# Designing an antibody against nitrogen regulatory protein P-II

The target is P-II from Bacillota, a member of a protein family that helps regulate nitrogen metabolism.

Target sequence: MKEVWAVIRMNKVTQTKKALIEKGFNGLTAMKVMGRGHSLRDLDKIPDVEDKHEEREMLLESMLKGGRLIPKRLLLLVVPDEDVQKAVQTIIEVNKEGHSGDGKIFVLPVADAARVRTGDRGEEAI

The site combines the helical residues I21, E22 and K23, the adjoining loop residues G24, F25 and N26, and a helical surface formed by E82, D83, Q85, K86, Q89, T90, E93 and V94.

The binder is an antibody Fv with a heavy chain (HC) and a light chain (LC), each numbered sequentially. Binder residues carry HC or LC, and unprefixed residues belong to the target.

Starting design: VH: DVQLQESGPGLVKPSQSLSLTCTVTGYSITSARGSNWIRQFPGNKLEWMGYINNNGYIAYNPSLKSRISITRDTSKNQFFLQLNSVTTEDTATYYCAIEGSSFGYWGQGTLVTVSA VL: DIVLTQSPTIMSVSPGEKVTLTCSASSSISKYMIYWYQQKPGSSPKVWIYSGSKLASGVPARFSGSGSGTSYSLTISSMEAEDAASYFCLQDGLSTRTFGGGTKLELK

Every structure and binding effect here is computed rather than measured. Each variant is built on and compared with the baseline, the best design so far.

## 1. HC N53Y

HC N53, in CDR-H2, hydrogen-bonds to the backbone of I21 and E22 and rests against G24. What is the likely effect of tyrosine here?

Likely a loss in binding, so the baseline stays. The ring lies against E22, K23 and G24, but the hydrogen bonds disappear, and neighboring HC N54 and HC N55 lose contacts too. A compact amide probably fits this exposed backbone better.

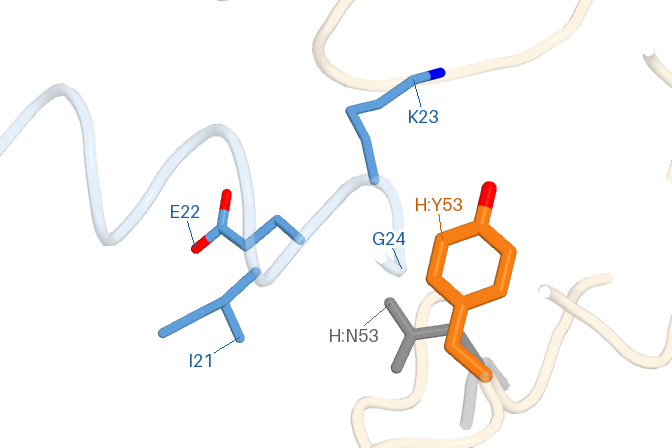
HC N53Y beside target I21, E22, K23 and G24, with the old side chain gray, the new one orange and target residues blue. Only one of the repeated predictions is pictured each time, with dashes for its possible hydrogen bonds; the text follows the consensus of the predictions, so the two can differ.

## 2. HC Y57D and HC G100D

HC Y57, in CDR-H2, leans on E22, while HC G100, in CDR-H3, has no stable target contact. What would you expect from aspartate at both?

Expect much weaker binding, and the pair is discarded. The complex cannot be modelled with confidence, so explanations are tentative. The added charges may repel the site's acidic residues, or CDR-H3 may need glycine's flexibility.

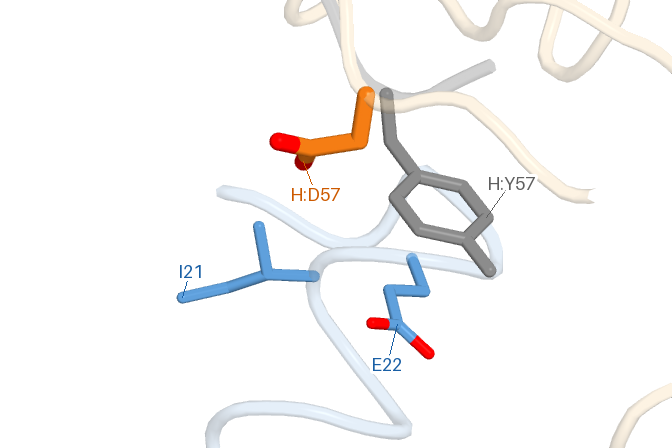
HC Y57D with target I21 and E22.

## 3. HC G34F and HC S101T

HC G34, in CDR-H1, makes no lasting target contact, and HC S101, in CDR-H3, touches E82. Do phenylalanine and threonine, respectively, strengthen binding?

Yes, predicted binding improves, and both join the baseline. HC F34 packs against K23, while HC T101 keeps E82 and hydrogen-bonds to D83. K86 loses its salt bridge with HC E99 but gains a hydrogen bond from LC Y35. The ring may fill space beside the lysine's hydrocarbon stem, though this variant cannot separate the changes.

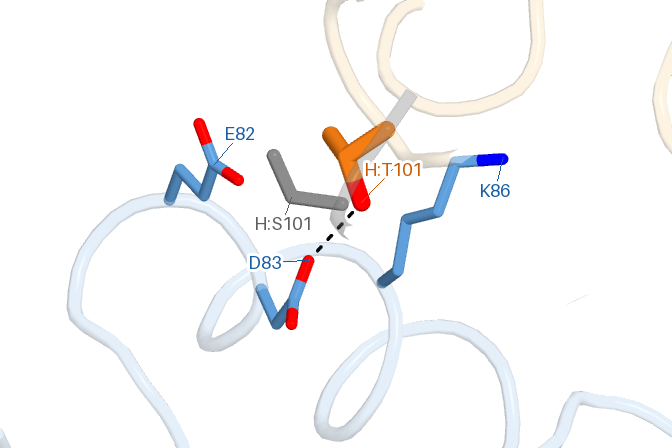
HC S101T with target E82, D83 and K86.

## 4. HC A59K and HC S102N

HC A59, in CDR-H2, has no steady partner on the target, and HC S102, in CDR-H3, hydrogen-bonds to E82. Would skipping this variant mean missing a better binder?

Yes, it is predicted to bind better, and both changes are carried forward. HC K59 forms a salt bridge with E22, whereas HC N102 only grazes E82. The new charge pair is a plausible cause, but is not tested alone here.

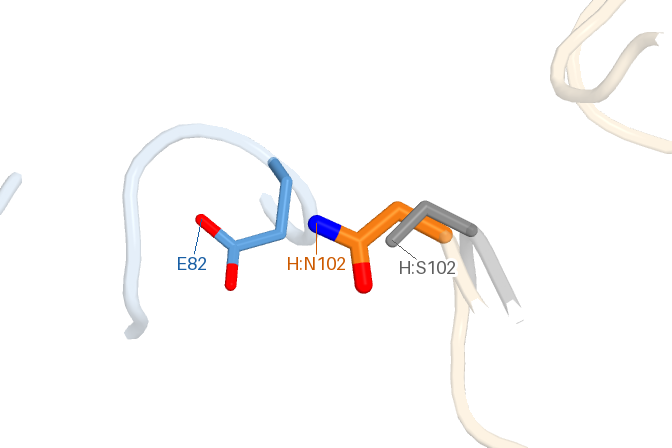
HC S102N with target E82.

## 5. HC Y57A

In this baseline, HC Y57 both packs against E22 and hydrogen-bonds to it. Is binding lower or higher with alanine?

Neither: the prediction is essentially the same, and tyrosine stays. Alanine still touches E22 without the hydrogen bond, suggesting that the ring and hydroxyl contribute little.

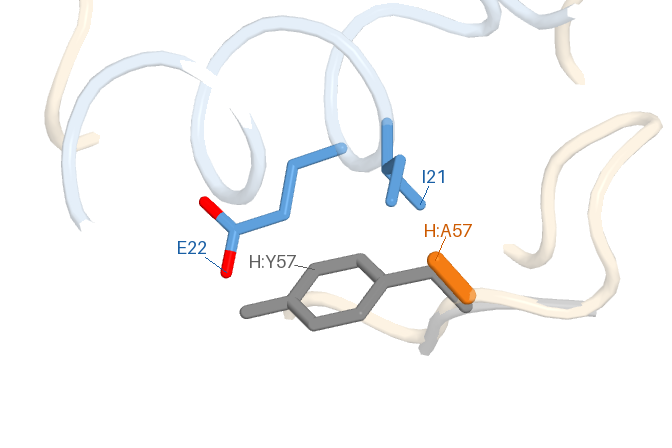
HC Y57A with target I21 and E22.

## 6. LC M33W

LC M33, in CDR-L1, sits against K86 and Q89. What is tryptophan likely to do?

It likely brings a gain in binding, and it enters the baseline. LC W33 keeps those contacts, reaches K23 and E93, and hydrogen-bonds to E93. LC L94 also gains packing against K23 and T90. The broad indole probably suits these long side chains, covering their stems while offering its NH to the glutamate.

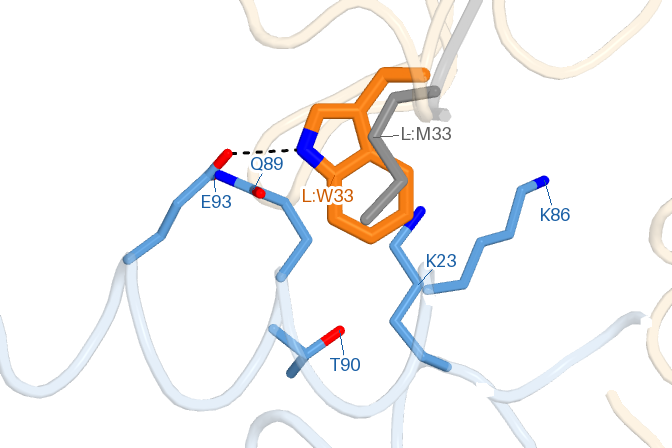
LC M33W with target K23, K86, Q89, T90 and E93.

## 7. HC Y51K

HC Y51, in CDR-H2, hydrogen-bonds to the backbone of E22. What would you expect from lysine?

Expect weaker binding, so tyrosine is retained. Lysine keeps the backbone bond but forms no salt bridge with E22. Nearby contacts shift, with HC N54 losing G24 and HC N55 packing against N26 instead of I21. The rigid ring may help position the loop.

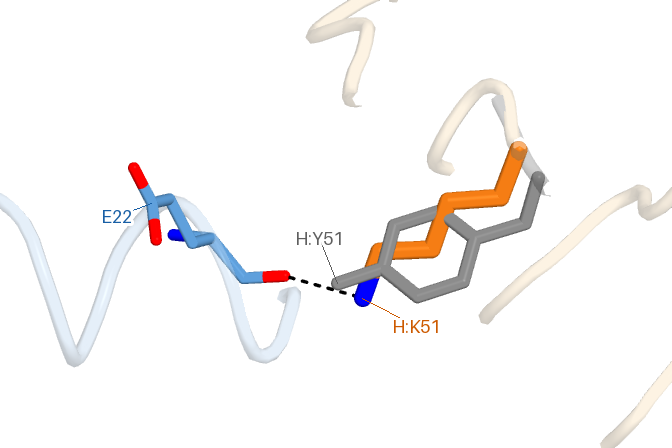
HC Y51K with target E22.

## 8. LC Y32N and LC D92Y

LC Y32, in CDR-L1, lies against Q85 and Q89. LC D92, in CDR-L3, forms salt bridges with K23 and K86 and bonds to K23 through its backbone. Does this pair of changes strengthen binding?

No, modelled binding weakens, and neither is kept. LC N32 retains Q85 and adds a backbone hydrogen bond to K86, but loses Q89. LC Y92 keeps its backbone bond and touches K86, without the salt bridges. Leaving the lysines without their acidic partner may be costly, as may the lost packing.

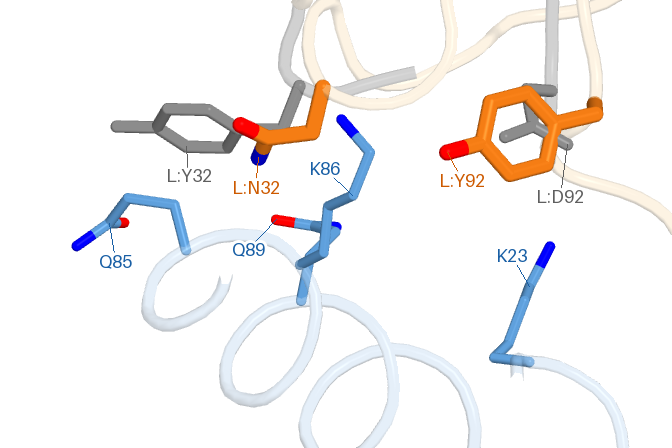
LC Y32N and LC D92Y with target K23, Q85, K86 and Q89.

## 9. HC T101S

HC T101 packs against E82 and K86 and hydrogen-bonds to D83. Would passing over a return to serine mean missing a better binder?

No, predicted binding is about the same, and threonine stays. Serine keeps E82 and the D83 bond. K86 loses packing and its salt bridge with LC D92, at no evident cost. Either small hydroxyl side chain seems adequate, which points to HC F34 as the source of the gain in variant 3.

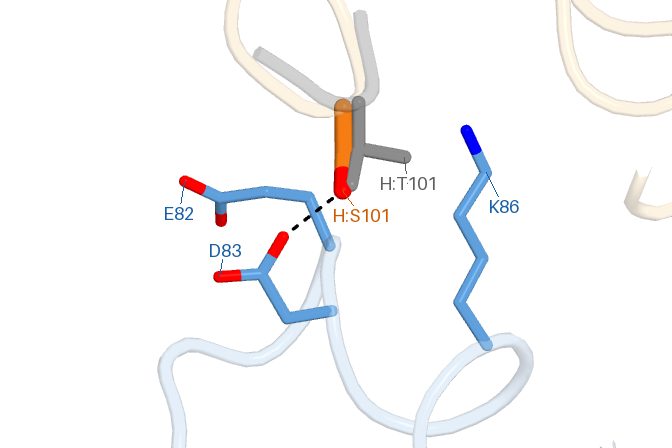
HC T101S with target E82, D83 and K86.

## 10. HC F34D and LC W33Y

HC F34 rests on K23. LC W33 spans K23, K86, Q89 and E93, hydrogen-bonding to the last. Is binding lower or higher after both changes?

Lower, by prediction, so the baseline holds. HC D34 finds no stable contact despite the nearby lysine. LC Y33 preserves the E93 bond but falls short of K23. Both changes remove aromatic cover from K23, a plausible shared reason for the loss.

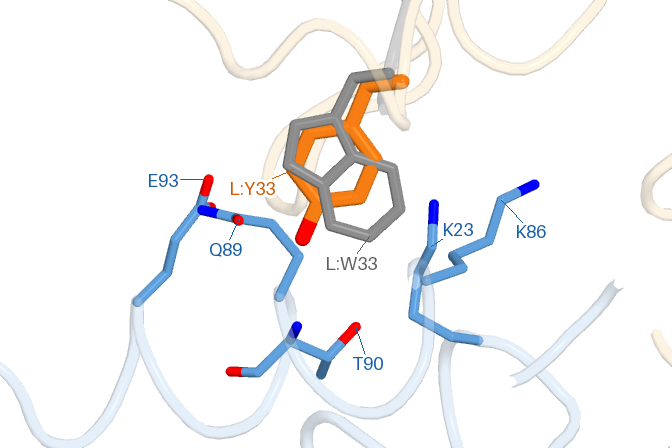
LC W33Y with target K23, K86, Q89, T90 and E93.

## 11. HC N102S

HC N102 makes only glancing contact with E82. What is the likely effect of restoring serine?

Likely no real change, and asparagine remains. The hydrogen bond to E82 returns but seems to add little. This suggests that HC K59 supplied the gain in variant 4.

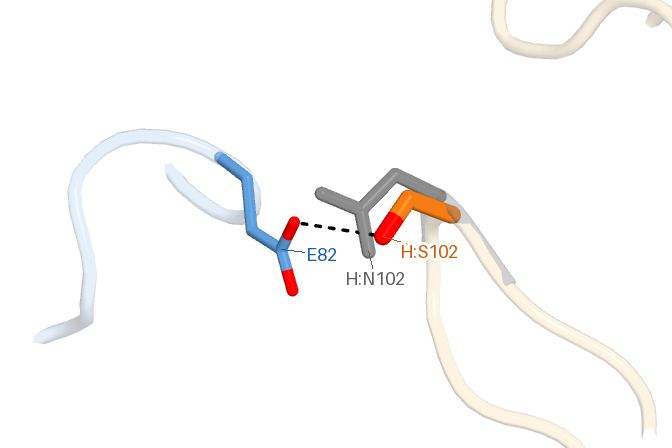
HC N102S with target E82.

## 12. HC N54W and HC T101V

HC N54, in CDR-H2, touches G24 and bonds to its backbone. HC T101 contacts E82 and K86 and bonds to D83. What would you expect from these changes together?

Expect binding to weaken, and both are set aside. HC W54 keeps the G24 contacts, but HC N55 loses I21 and HC R33 loses F25. HC V101 touches E82 and D83, with no hydroxyl to bond to the aspartate. Either crowding in CDR-H2 or the missing bond could be responsible.

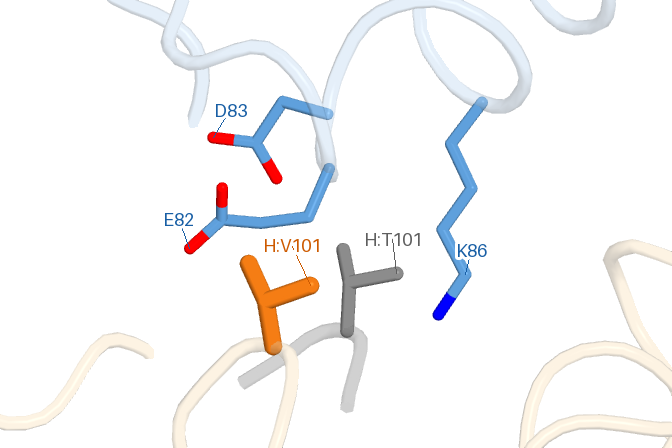
HC T101V with target E82, D83 and K86.

## 13. HC N55I

HC N55, in CDR-H2, hydrogen-bonds to N26 and the backbone of I21 and F25, and packs against I21 and G24. Does isoleucine strengthen binding?

No, computed binding stays about level, and the baseline is unchanged. Isoleucine nestles against I21, G24 and N26, so nonpolar contact may compensate for the lost hydrogen bonds.

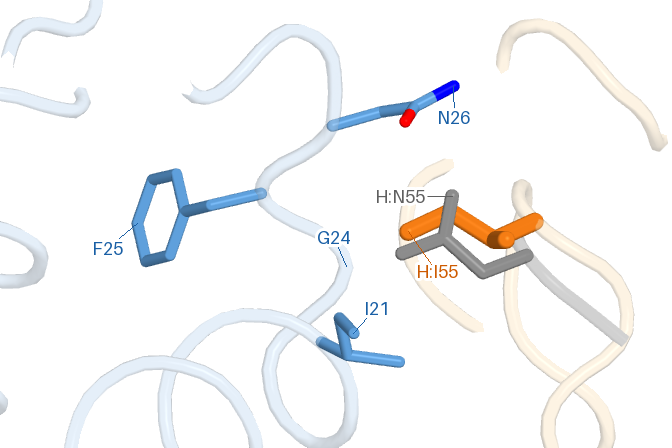
HC N55I with target I21, G24, F25 and N26.

## 14. HC Y57K

HC Y57 still rests on E22 and hydrogen-bonds to it. Would leaving out lysine here mean missing a better binder?

No, it is predicted to bind about equally well and is not adopted. The lysine touches I21 instead of pairing with E22, perhaps because HC K59 already serves that glutamate.

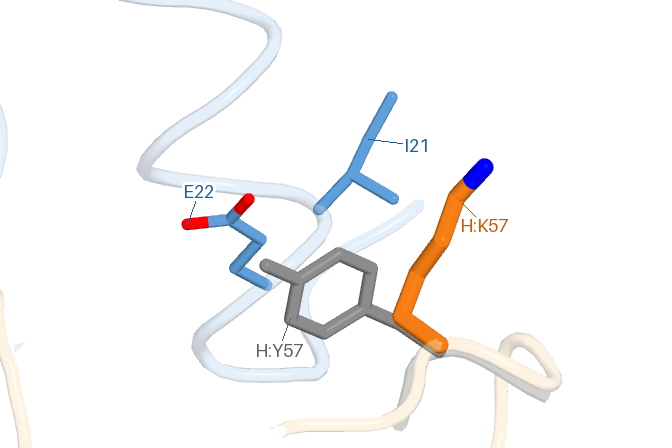
HC Y57K with target I21 and E22.

## 15. HC R33W and LC L94D

HC R33, in CDR-H1, packs against F25 and forms a salt bridge with D83. LC L94, in CDR-L3, touches K23, T90 and E93. Is binding lower or higher with this pair?

Predicted binding is lower, so both original residues stay. HC W33 spreads over K23, G24, F25 and D83 but cannot make the salt bridge. LC D94 scarcely reaches K23, and LC G93 loses its backbone bond to that lysine. Lost charge pairing, lost leucine packing or repulsion from E93 could each contribute.

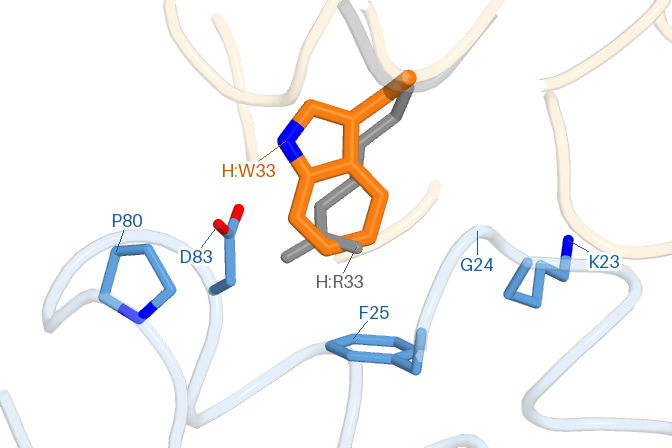
HC R33W with target K23, G24, F25, P80 and D83.

## 16. HC T101F and LC W33F

HC T101 bonds to D83 and touches E82 and K86. LC W33 bonds to E93 and also covers K23, K86 and Q89. What is the likely effect of phenylalanine at both?

Likely a loss in binding, and neither is carried forward. HC F101 packs against K23, F25, D83 and K86, while LC F33 loses K23. Neither ring can donate a hydrogen bond to its acidic neighbor, and the extra packing apparently does not compensate.

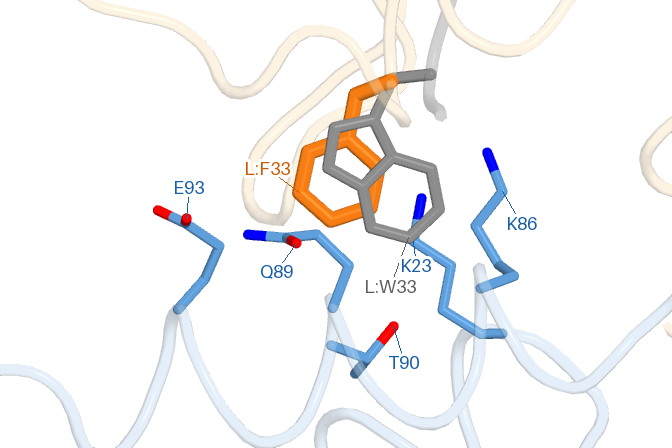
LC W33F with target K23, K86, Q89, T90 and E93.

## 17. HC Y57F and LC S30A

HC Y57 touches and hydrogen-bonds to E22, and LC S30, in CDR-L1, does the same with Q89. What would you expect from removing both hydroxyls?

Expect roughly unchanged binding, which leaves the baseline in place. Both replacements keep their packing, so these hydrogen bonds appear dispensable, perhaps because water can substitute for them.

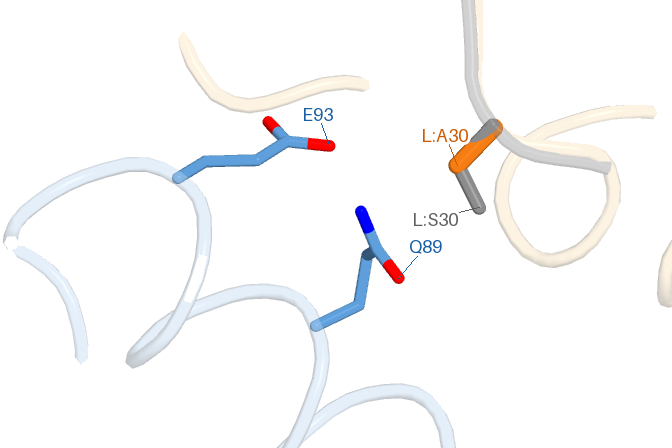
LC S30A with target Q89 and E93.

## The best design

The best design is variant 6, carrying HC G34F, HC A59K, HC S101T, HC S102N and LC M33W. It is predicted to bind far better than the starting design, with a confidently modelled interface.

Final design: VH: DVQLQESGPGLVKPSQSLSLTCTVTGYSITSARFSNWIRQFPGNKLEWMGYINNNGYIKYNPSLKSRISITRDTSKNQFFLQLNSVTTEDTATYYCAIEGTNFGYWGQGTLVTVSA VL: DIVLTQSPTIMSVSPGEKVTLTCSASSSISKYWIYWYQQKPGSSPKVWIYSGSKLASGVPARFSGSGSGTSYSLTISSMEAEDAASYFCLQDGLSTRTFGGGTKLELK

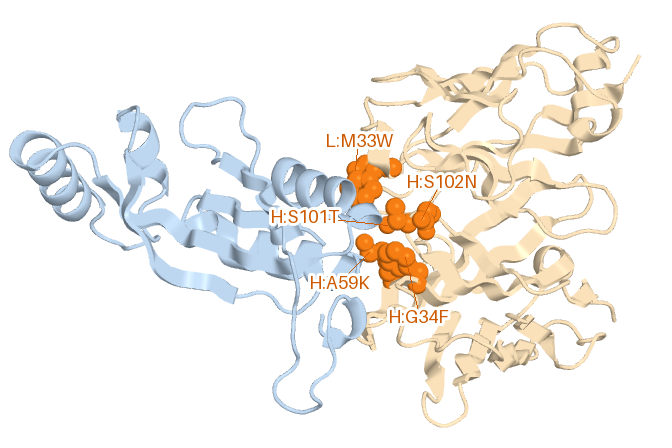
The final complex, with the target pale blue, the binder pale orange and side chains that differ from the start as orange spheres.

## What this target wants from a binder

The predictions favor aromatic packing against the target's lysines: phenylalanine at HC 34 against K23, and tryptophan at LC 33, which spans K23 and K86 and bonds to E93. They also favor HC K59 opposite E22, and keeping HC Y51 and the compact HC N53 along the backbone of I21 and E22.

Support is less direct for HC R33 opposite D83, LC D92 by the lysines, a small hydroxyl side chain at HC 101, and HC N54, LC Y32 and LC L94, since their unfavorable replacements all came in pairs.

The models leave room for asparagine or isoleucine at HC 55, tyrosine, phenylalanine, alanine or lysine at HC 57, serine or asparagine at HC 102, and serine or alanine at LC 30.

They argue against tyrosine at HC 53, lysine at HC 51, paired changes that strip packing from K23 or trade charged and hydrogen-bonding groups for bulk, and above all aspartates at HC 57 and HC 100 together.